The target is an iron-sulfur cluster biosynthesis family protein from Paraliobacillus.

Target sequence: MNLTITEIAVEKLKALNTHNQNYLVLLYDNDGCDCSVSGIPTIRFSNNRKEKDNDVTCTEFDVIVDSFHEMFFESEVKLDFIGNVFRLSSPAGMLNPVISRKTVIKEVLA

Starting antibody Fv (each chain numbered sequentially; H: and L: mark heavy and light chain residues, and target residues have no prefix): VH: EVQLVESGGGLVQPGGSLRLSCAASGFTSSSPMIHWVRQAPGKGLEWVAYIIPSLGRTSYADSVKGRFTISADTSKNTAYLQMNSLRAEDTAVYYCARSDLSYELALVYWGQGTLVTVSS VL: DIQMTQSPSSLSASVGDRVTITCRASQSIGFKLAWYQQKPGKAPKLLIYSVSELASGVPSRFSGSRSGTDFTLTISSLQPEDFATYYCQQIGKYSYTFGQGTKVEIK

The predicted pose of the binder on its target:
């Protein structure tokens, strides 16, 4: 699985990673947000790598995904930053049209 | 209490159609995946299909591809299995099942099943 | 397409016996394996997920393990309520293939 991140999204991610988290994590989040979607692919910074995590090919970050969550993604995934939000997509279509900065740094805020 | 209730089973002739429904109640969050699993009389379990409602992604067993369509109506907490071009070998009890992330997508919730009989 | 070859197809055992059931995956599936118990006339019940994790309420006499593509369900001391049919299942992006099942009968 490959993650491509646009230049603007890389800049925004680096600016958000003020606590120098080791990993960018791809995950399916089913905790529910009262926003618009119950259960959705997303991203998050983390220091926690687990035994069941797999590496994701990415030039700019150390990216991991839980091996069970891989099924929610395609072999090629793109992360962009448009309209003040992150956007996660694949050639097959949109995975997550709105990822807020609070979502990306959720582990730090907890 | 979490509950899954299947309905729509019955007797149908070969080449006919049926639509199964799976109504969910008592869930506090949406399931990432909803499945249909069938069991022919005296036989083992056969996975039929899943849907990921958040993505609209479906997958089917080869034995039913092109004949069966899984769908979900999240506003009604209901999943459906449209079965077309039915064959005698489709005779089975059809179970609705749901996966859960805390069980690493294993099928933790099951209904009691609905019988489909395909016979002349 | 991933195939799960389960063995034996049936076995007879007595209360207190140690029972071992195996599944072989046709390719590497990592931790993506679950075990289910089914009693006659009932829906299947999840026993074990992620190879070795016990589902809620499952007694500790049940255990699961992996060696490569070979997976094992063990019942350390068979109880009367354990006479049932057991299924392994691979969990995959394209399919959720079951093994053929193993019927555990009273001797």
């Amino acid at each position: 699985m490959n993650l491509t991140i646009t230049e603007i999204a890389v800049e925004k991610l680096k600016a958000l990673n003020t606590h120098n988290q080791n990993y960018l994590v791809l995950l399916y989040d089913n905790d529910g947000c009262d926003c618009s979607v119950s259960g959705i692919p997303t991203i998050r910074f983390s220091n926690n790598r687990k035994e069941k995590d797999n590496d994701v090919t990415c030039t700019e970050f150390d990216v991991i995904v839980d091996s069970f969550h891989e099924m929610f993604f395609e072999s090629e995934v793109k992360l962009d930053f448009i309209g003040n939000v992150f956007r996660l997509s694949s050639p097959a279509g949109m995975l997550n049209p709105v990822i807020s900065r609070k979502t990306v740094i959720k582990e730090v805020l907890a | 209490e979490v509950q899954l209730v299947e309905s729509g089973g019955g007797l149908v002739q070969p080449g006919g159609s049926l639509r199964l429904s799976c109504a969910a109640s008592g869930f506090t969050s949406s399931s990432p995946m909803i499945h249909w699993v069938r069991q022919a009389p005296g036989k083992g379990l056969e996975w039929v299909a899943y849907i990921i409602p958040s993505l609209g992604r479906t997958s089917y067993a080869d034995s039913v591809k092109g004949r069966f369509t899984i769908s979900a109506d999240t506003s009604k907490n209901t999943a459906y299995l449209q079965m077309n071009s039915l064959r005698a070998e489709d005779t089975a009890v059809y179970y609705c099942a749901r996966s859960d992330l805390s069980y690493e997508l294993a099928l933790v919730y099951w209904g009691q099943g609905t019988l489909v009989t395909v016979s002349s | 397409d991933i195939q799960m070859t389960q063995s034996p197809s049936s076995l007879s055992a007595s209360v207190g016996d140690r029972v071992t059931i195996t599944c072989r995956a046709s390719q590497s599936i990592g931790f993506k394996l679950a075990w289910y118990q089914q009693k006659p006339g009932k829906a299947p019940k999840l026993l074990i997920y992620s190879v070795s994790e016990l589902a809620s309420g499952v007694p500790s006499r049940f255990s699961g393990s992996r060696s490569g593509t070979d997976f094992t369900l063990t019942i350390s001391s068979l109880q009367p309520e354990d006479f049932a049919t057991y299924y392994c299942q691979q969990i995959g992006k394209y399919s959720y293939t079951f093994g053929q099942g193993t019927k555990v009968e009273i001797k």

All structures and effects here are predicted, and none rests on a binding measurement.

The first step is L:Gly92Ala, in CDR-L3, where the glycine just grazes Met71. The mutation is predicted to weaken binding. Alanine makes no steady contact, while L:Lys32 loses its salt bridge to Glu70 and L:Lys93 comes off Met71. The added methyl may disturb how the light chain loops sit.

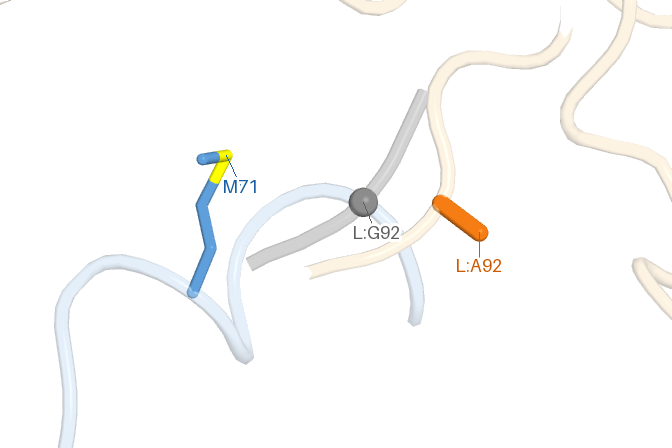
L:Gly92Ala beside Met71, with the old side chain in gray, the new one in orange and target residues in blue. Dashes in these pictures mark polar contacts in a single prediction; the text counts only contacts that most of the models share.

Next comes H:Ser30Tyr/H:Leu55Phe/L:Phe31Tyr. The serine hydrogen-bonds to Asn30 and Ser38, the leucine packs on Pro41 and Phe72, and the phenylalanine lies against Glu51, Lys52 and Phe68. This variant should bind less tightly than the parent. H:Phe55 keeps the same partners and L:Tyr31 hydrogen-bonds to Glu51, but H:Tyr30 trades its hydrogen bonds for packing on Val37 and Ser38. That trade could be the cost, though it isn't tested alone.

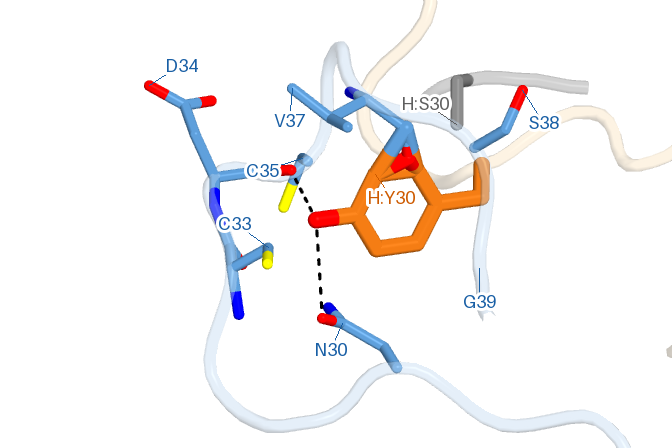
H:Ser30Tyr by the target stretch from Asn30 to Gly39.

In H:Arg57Gln/H:Leu101Lys/H:Leu105Met, the arginine starts out bonded to Glu74 and the Met71 backbone. H:Leu101 rests on Tyr28 and Asn30, and H:Leu105 on Phe68, Met71 and Phe72. Computed binding comes out weaker than the parent's. Glutamine keeps only a hydrogen bond to Glu74, and methionine swaps Phe68 for Tyr28. The lysine's new salt bridge to Asp29 apparently doesn't make up for the other changes.

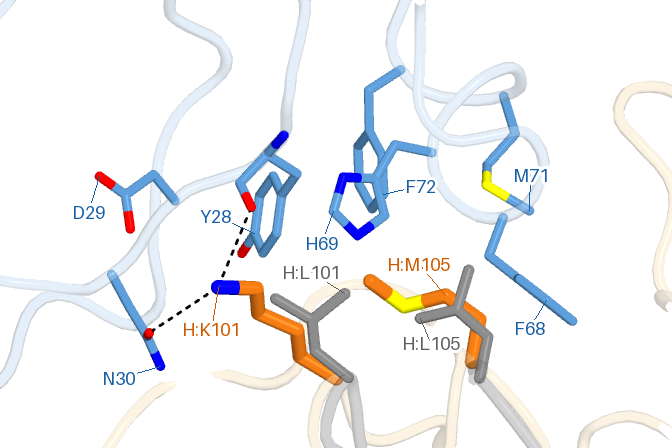
H:Leu105Met and H:Leu101Lys among Tyr28, Asp29, Phe68, Met71 and Phe72.

H:Glu104Leu/H:Leu105Val/L:Ile91Phe changes both CDR3 loops. The glutamate pairs with Lys52 and packs on Phe68, close to the like-charged Asp66; H:Leu105 has its three hydrophobic partners, and the isoleucine brushes Met71. Carrying these, the binder is impaired in predicted binding. H:Leu104 shifts to Tyr28, His69 and Phe72, valine reaches only Met71, and L:Phe91 meets Phe68. The extra hydrophobic surface seems a poor substitute for the salt bridge and leucine's reach.

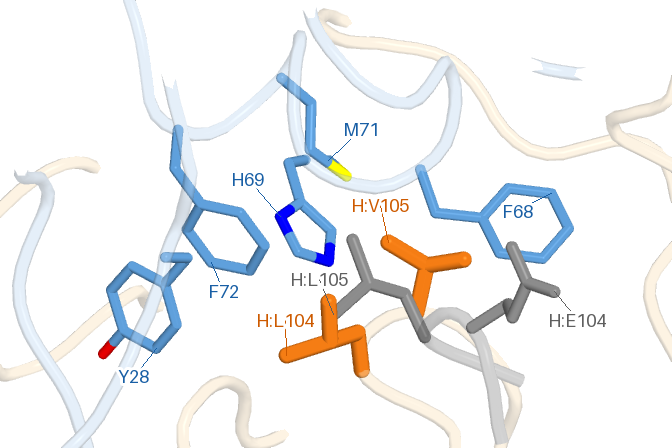
H:Glu104Leu and H:Leu105Val near Tyr28, Phe68, Met71 and Phe72, with the old binder overlaid on the new pose.

H:Ser54Tyr replaces a CDR-H2 serine that hydrogen-bonds to Tyr28. With it, the binder is expected to bind more strongly, and this becomes the parent. The ring packs on Ile40 and Pro41, taking Pro41 over from H:Leu55, and the tyrosine hydrogen-bonds to the Leu95 backbone. It probably helps by covering nonpolar surface beyond serine's reach while still making a polar contact.

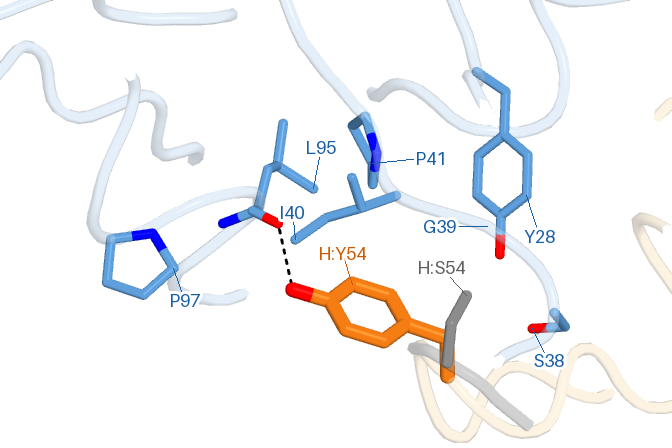
H:Ser54Tyr with Tyr28, Ile40, Pro41 and Leu95.

Then there is H:Ser31Asn/H:Arg57Gly/L:Phe31Lys. The serine hardly meets Ser38, whereas the arginine holds Met71 and Glu74 and the phenylalanine covers Glu51, Lys52 and Phe68. Modelled binding is diminished. None of the replacements makes a firm contact, and L:Ser50 loses Lys52 and Phe68. Giving up two well-engaged side chains is the likely problem.

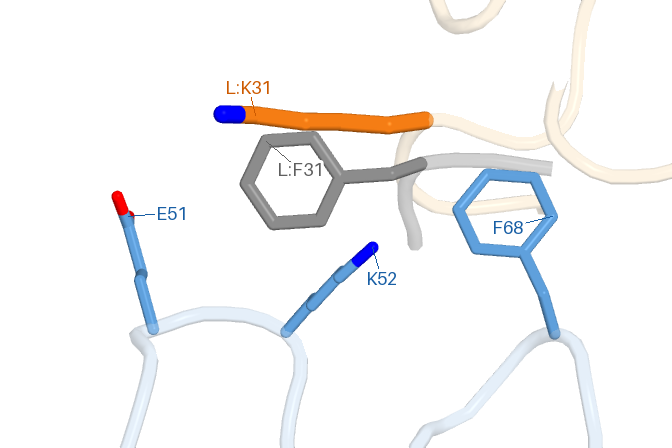
L:Phe31Lys near Glu51, Lys52 and Phe68.

H:Leu101Glu alters a CDR-H3 leucine that, in this parent, packs on Tyr28, Asn30 and Phe72. It is predicted to weaken binding greatly. Glutamate leaves all three and hydrogen-bonds to His69. A carboxylate is costly to strip of water, so this largely aromatic patch probably prefers a nonpolar residue, which also fits the earlier lysine variant.

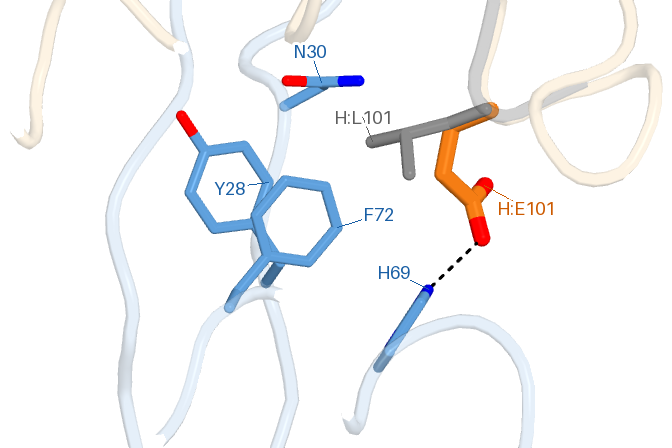
H:Leu101Glu among Tyr28, Asn30, His69 and Phe72.

H:Ser31Phe/H:Glu104Ala/H:Leu105Phe takes out the serine near Ser38, the glutamate paired with Lys52, and the leucine on Phe68, Met71 and Phe72. The variant should bind far less tightly than the parent. H:Phe31 reaches Tyr28 and Phe72, and H:Phe105 keeps leucine's partners, but alanine cannot form the salt bridge and H:Tyr54 comes off Ile40 and Pro41. Crowding by the two rings may add to the lost charge pair.

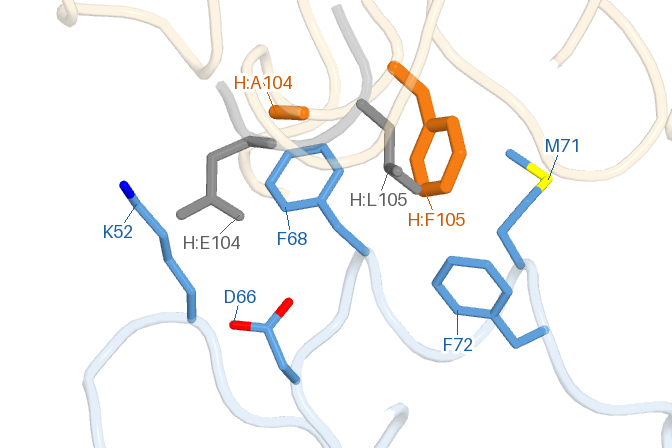
H:Leu105Phe and H:Glu104Ala with Lys52, Asp66, Phe68, Met71 and Phe72.

H:Pro32Tyr changes a CDR-H1 proline that now only skims Ser38. Binding comes out weaker in the prediction. The tyrosine scarcely reaches Phe72, and although nearby serines gain hydrogen bonds to Ser38, H:Tyr54 loses Ile40, Pro41 and Leu95. Proline may matter for loop shape, or the larger ring may shift the binder.

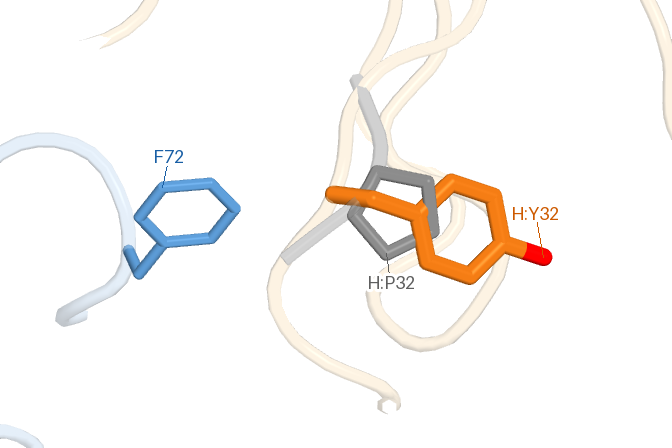
H:Pro32Tyr near Phe72, with the old binder overlaid on the new pose.

H:Arg57Pro removes the arginine bonded to Glu74 and the Met71 backbone. The binder's computed binding is impaired relative to the parent. Proline has no lasting target contact, and H:Tyr54 loses Pro41 and Leu95. Together with the glutamine and glycine variants, this suggests a need for arginine's length and charge, though proline could also distort CDR-H2.

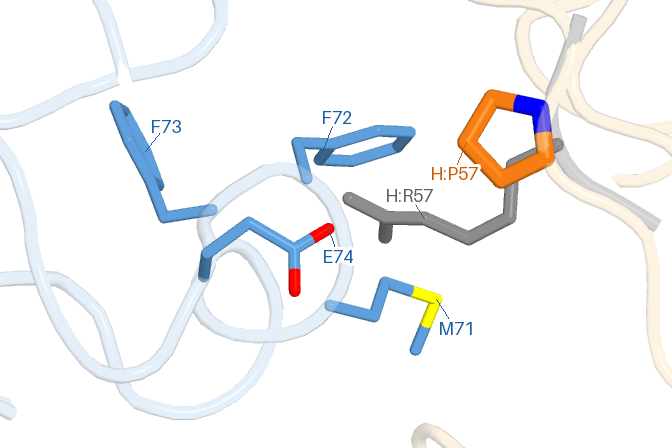
H:Arg57Pro beside Met71, Phe72, Phe73 and Glu74.

H:Ile52Asn swaps out a CDR-H2 isoleucine that packs on Phe72. The binder is expected to bind much less strongly. Asparagine only brushes Tyr28 and Phe72, and H:Tyr54 slides from its usual partners to Ser38. A polar amide is presumably a poor cover for the Phe72 ring.

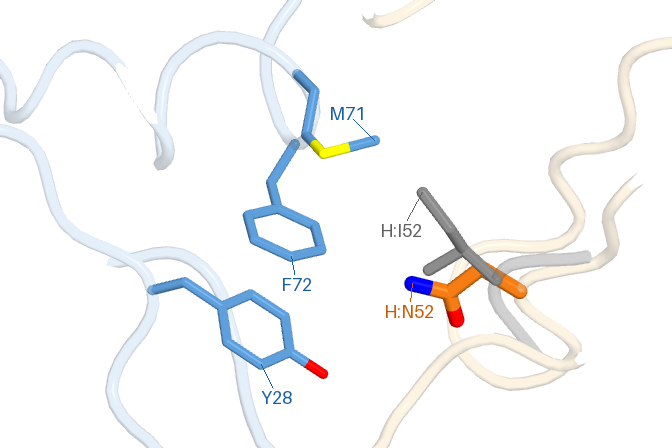
H:Ile52Asn near Tyr28, Met71 and Phe72.

With L:Ser50Asp, in CDR-L2, the outgoing serine hydrogen-bonds to Lys52 and touches Phe68. Predicted binding is diminished. Aspartate keeps both partners and forms a salt bridge with Lys52, while L:Phe31 loses Phe68. The contacts don't clearly explain this; perhaps the charge pair doesn't repay desolvating an acid beside the ring.

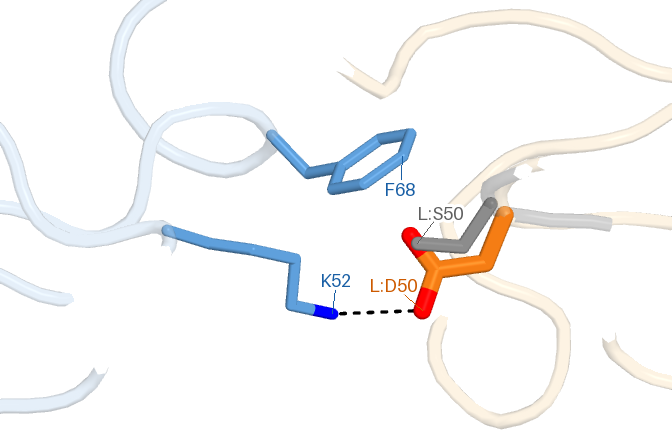
L:Ser50Asp with Lys52 and Phe68.

H:Pro32Phe returns to the proline at the edge of Ser38. The mutation weakens modelled binding. Like tyrosine, phenylalanine hardly touches Phe72, and H:Tyr54 again leaves Ile40 and Pro41; H:Met33 also loses Met71. Since both rings fare alike, bulk or the loss of proline is a likelier cause than the hydroxyl.

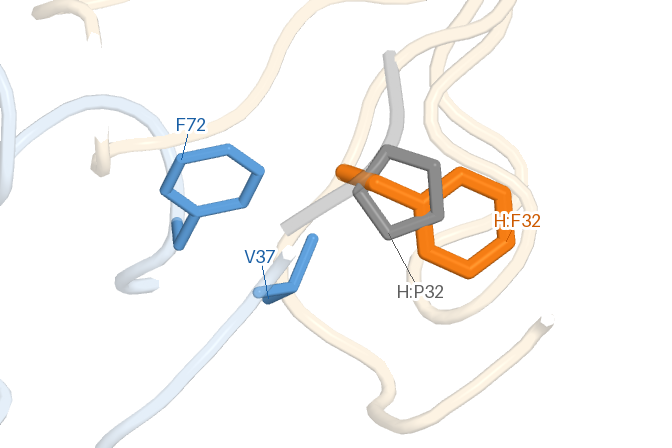
H:Pro32Phe near Val37 and Phe72, with the old binder overlaid on the new pose.

H:Ser29Gly trims a CDR-H1 serine that has only slight contact with Asn30. The variant should bind more tightly than the parent, and it is carried forward. Glycine sits loosely by Asn30, Cys35 and Ser36, and H:Leu101 stops packing on Asn30. No firm new contact accounts for the gain, so backbone freedom is only a guess.

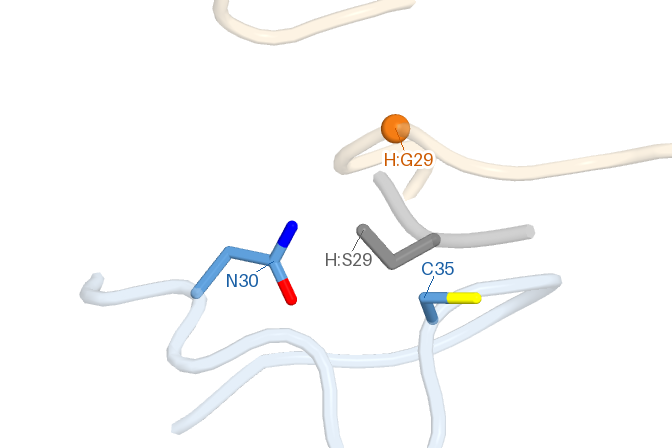
H:Ser29Gly near Asn30 and Cys35.

L:Phe31Ile replaces the CDR-L1 ring lying on Glu51, Lys52 and Phe68. Computed binding comes out about equal, and the parent stays. Isoleucine still packs on Lys52 and Phe68, though L:Ser50 loses its hydrogen bond to Lys52. An aromatic ring seems unnecessary here.

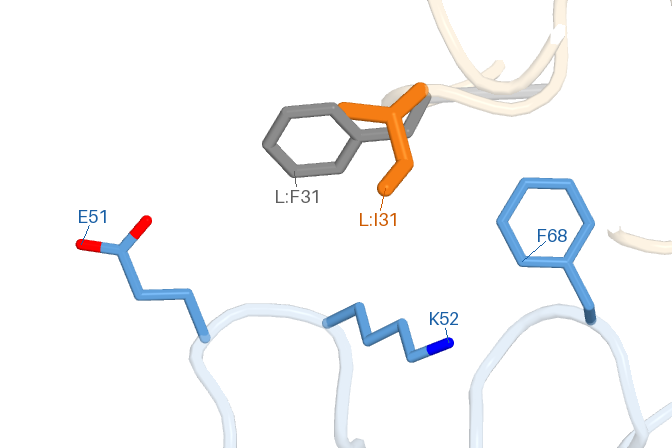
L:Phe31Ile with Glu51, Lys52 and Phe68.

H:Ser31Gly removes a side chain in light contact with Val37 and Ser38. The binder is essentially unchanged in predicted binding, so the mutation isn't kept. Glycine still grazes Ser38, and H:Leu101 loses a contact with His69. The serine side chain probably contributes little.

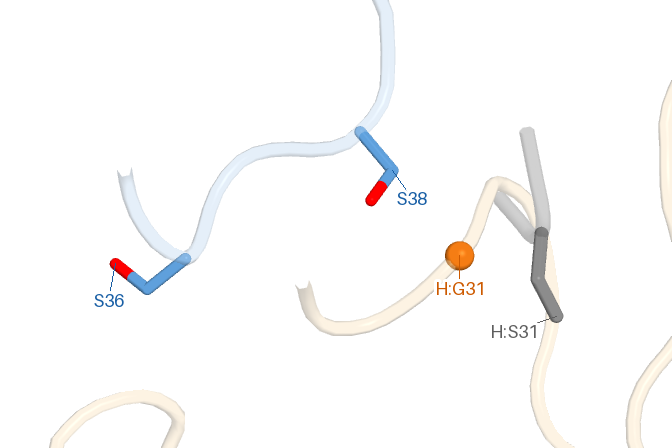
H:Ser31Gly beside Ser36 and Ser38.

In H:Glu104Asp/L:Phe31Ile/L:Tyr96Trp, the parent's glutamate packs on Phe68 near Asp66 but no longer pairs with Lys52. The phenylalanine covers Glu51, Lys52 and Phe68, and the CDR-L3 tyrosine only just reaches Met71. The binder is expected to bind more strongly, and all three are kept. Aspartate restores the Lys52 salt bridge, isoleucine rests on Phe68, and tryptophan packs on Met71. Since L:Phe31Ile was neutral alone, the gain plausibly comes from the other two, whose shares can't be separated.

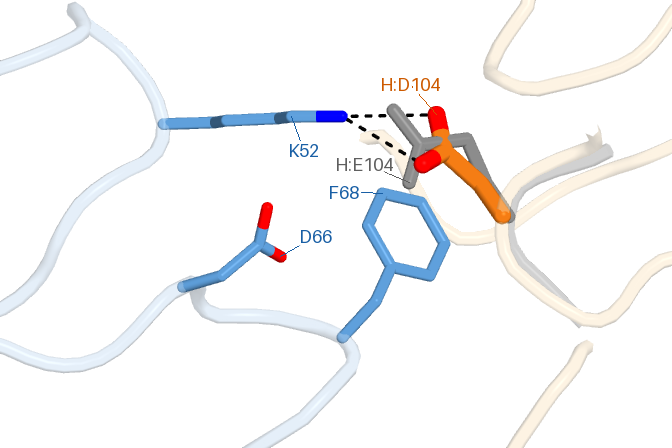
H:Glu104Asp with Lys52, Asp66 and Phe68.

The best design overall is therefore H:Ser29Gly/H:Ser54Tyr/H:Glu104Asp/L:Phe31Ile/L:Tyr96Trp, with a confidently modelled interface and much stronger predicted binding than the start.

Final sequence: VH: EVQLVESGGGLVQPGGSLRLSCAASGFTGSSPMIHWVRQAPGKGLEWVAYIIPYLGRTSYADSVKGRFTISADTSKNTAYLQMNSLRAEDTAVYYCARSDLSYDLALVYWGQGTLVTVSS VL: DIQMTQSPSSLSASVGDRVTITCRASQSIGIKLAWYQQKPGKAPKLLIYSVSELASGVPSRFSGSRSGTDFTLTISSLQPEDFATYYCQQIGKYSWTFGQGTKVEIK

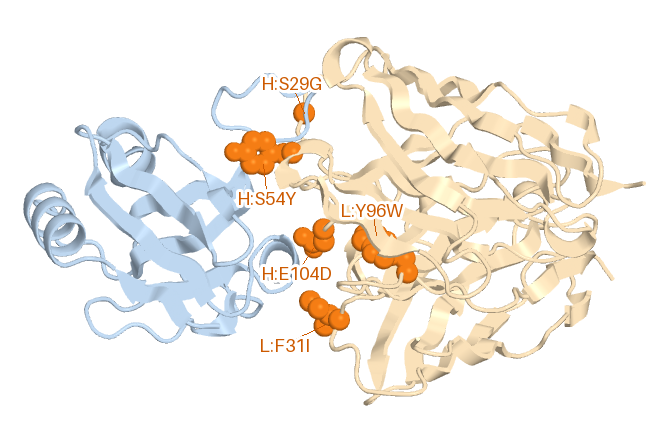
The final complex, with the target in pale blue, the binder in pale orange and side chains that differ from the start as orange spheres.

For this target, the predictions favor nonpolar cover over Phe68, Met71, Phe72 and neighboring Tyr28. That means aliphatic side chains at H:52, H:101 and H:105, supported by H:Met33, isoleucine or phenylalanine at L:31, and probably tryptophan at L:96. Tyrosine at H:54 extends the cover to Ile40 and Pro41 and bonds to the Leu95 backbone.

Around that core, they favor arginine at H:57 facing Glu74, joined by L:Lys93, and an acid at H:104 facing Lys52. Small residues are preferred nearby: glycine at H:29 and L:92, proline at H:32, and serine at L:50.

The things to avoid are a charge at H:101, a polar residue at H:52, aromatic rings at H:32 and losing H:Arg57. Watch the neighbors too, since several variants with weaker predicted binding make new contacts while pulling H:Tyr54 off its patch.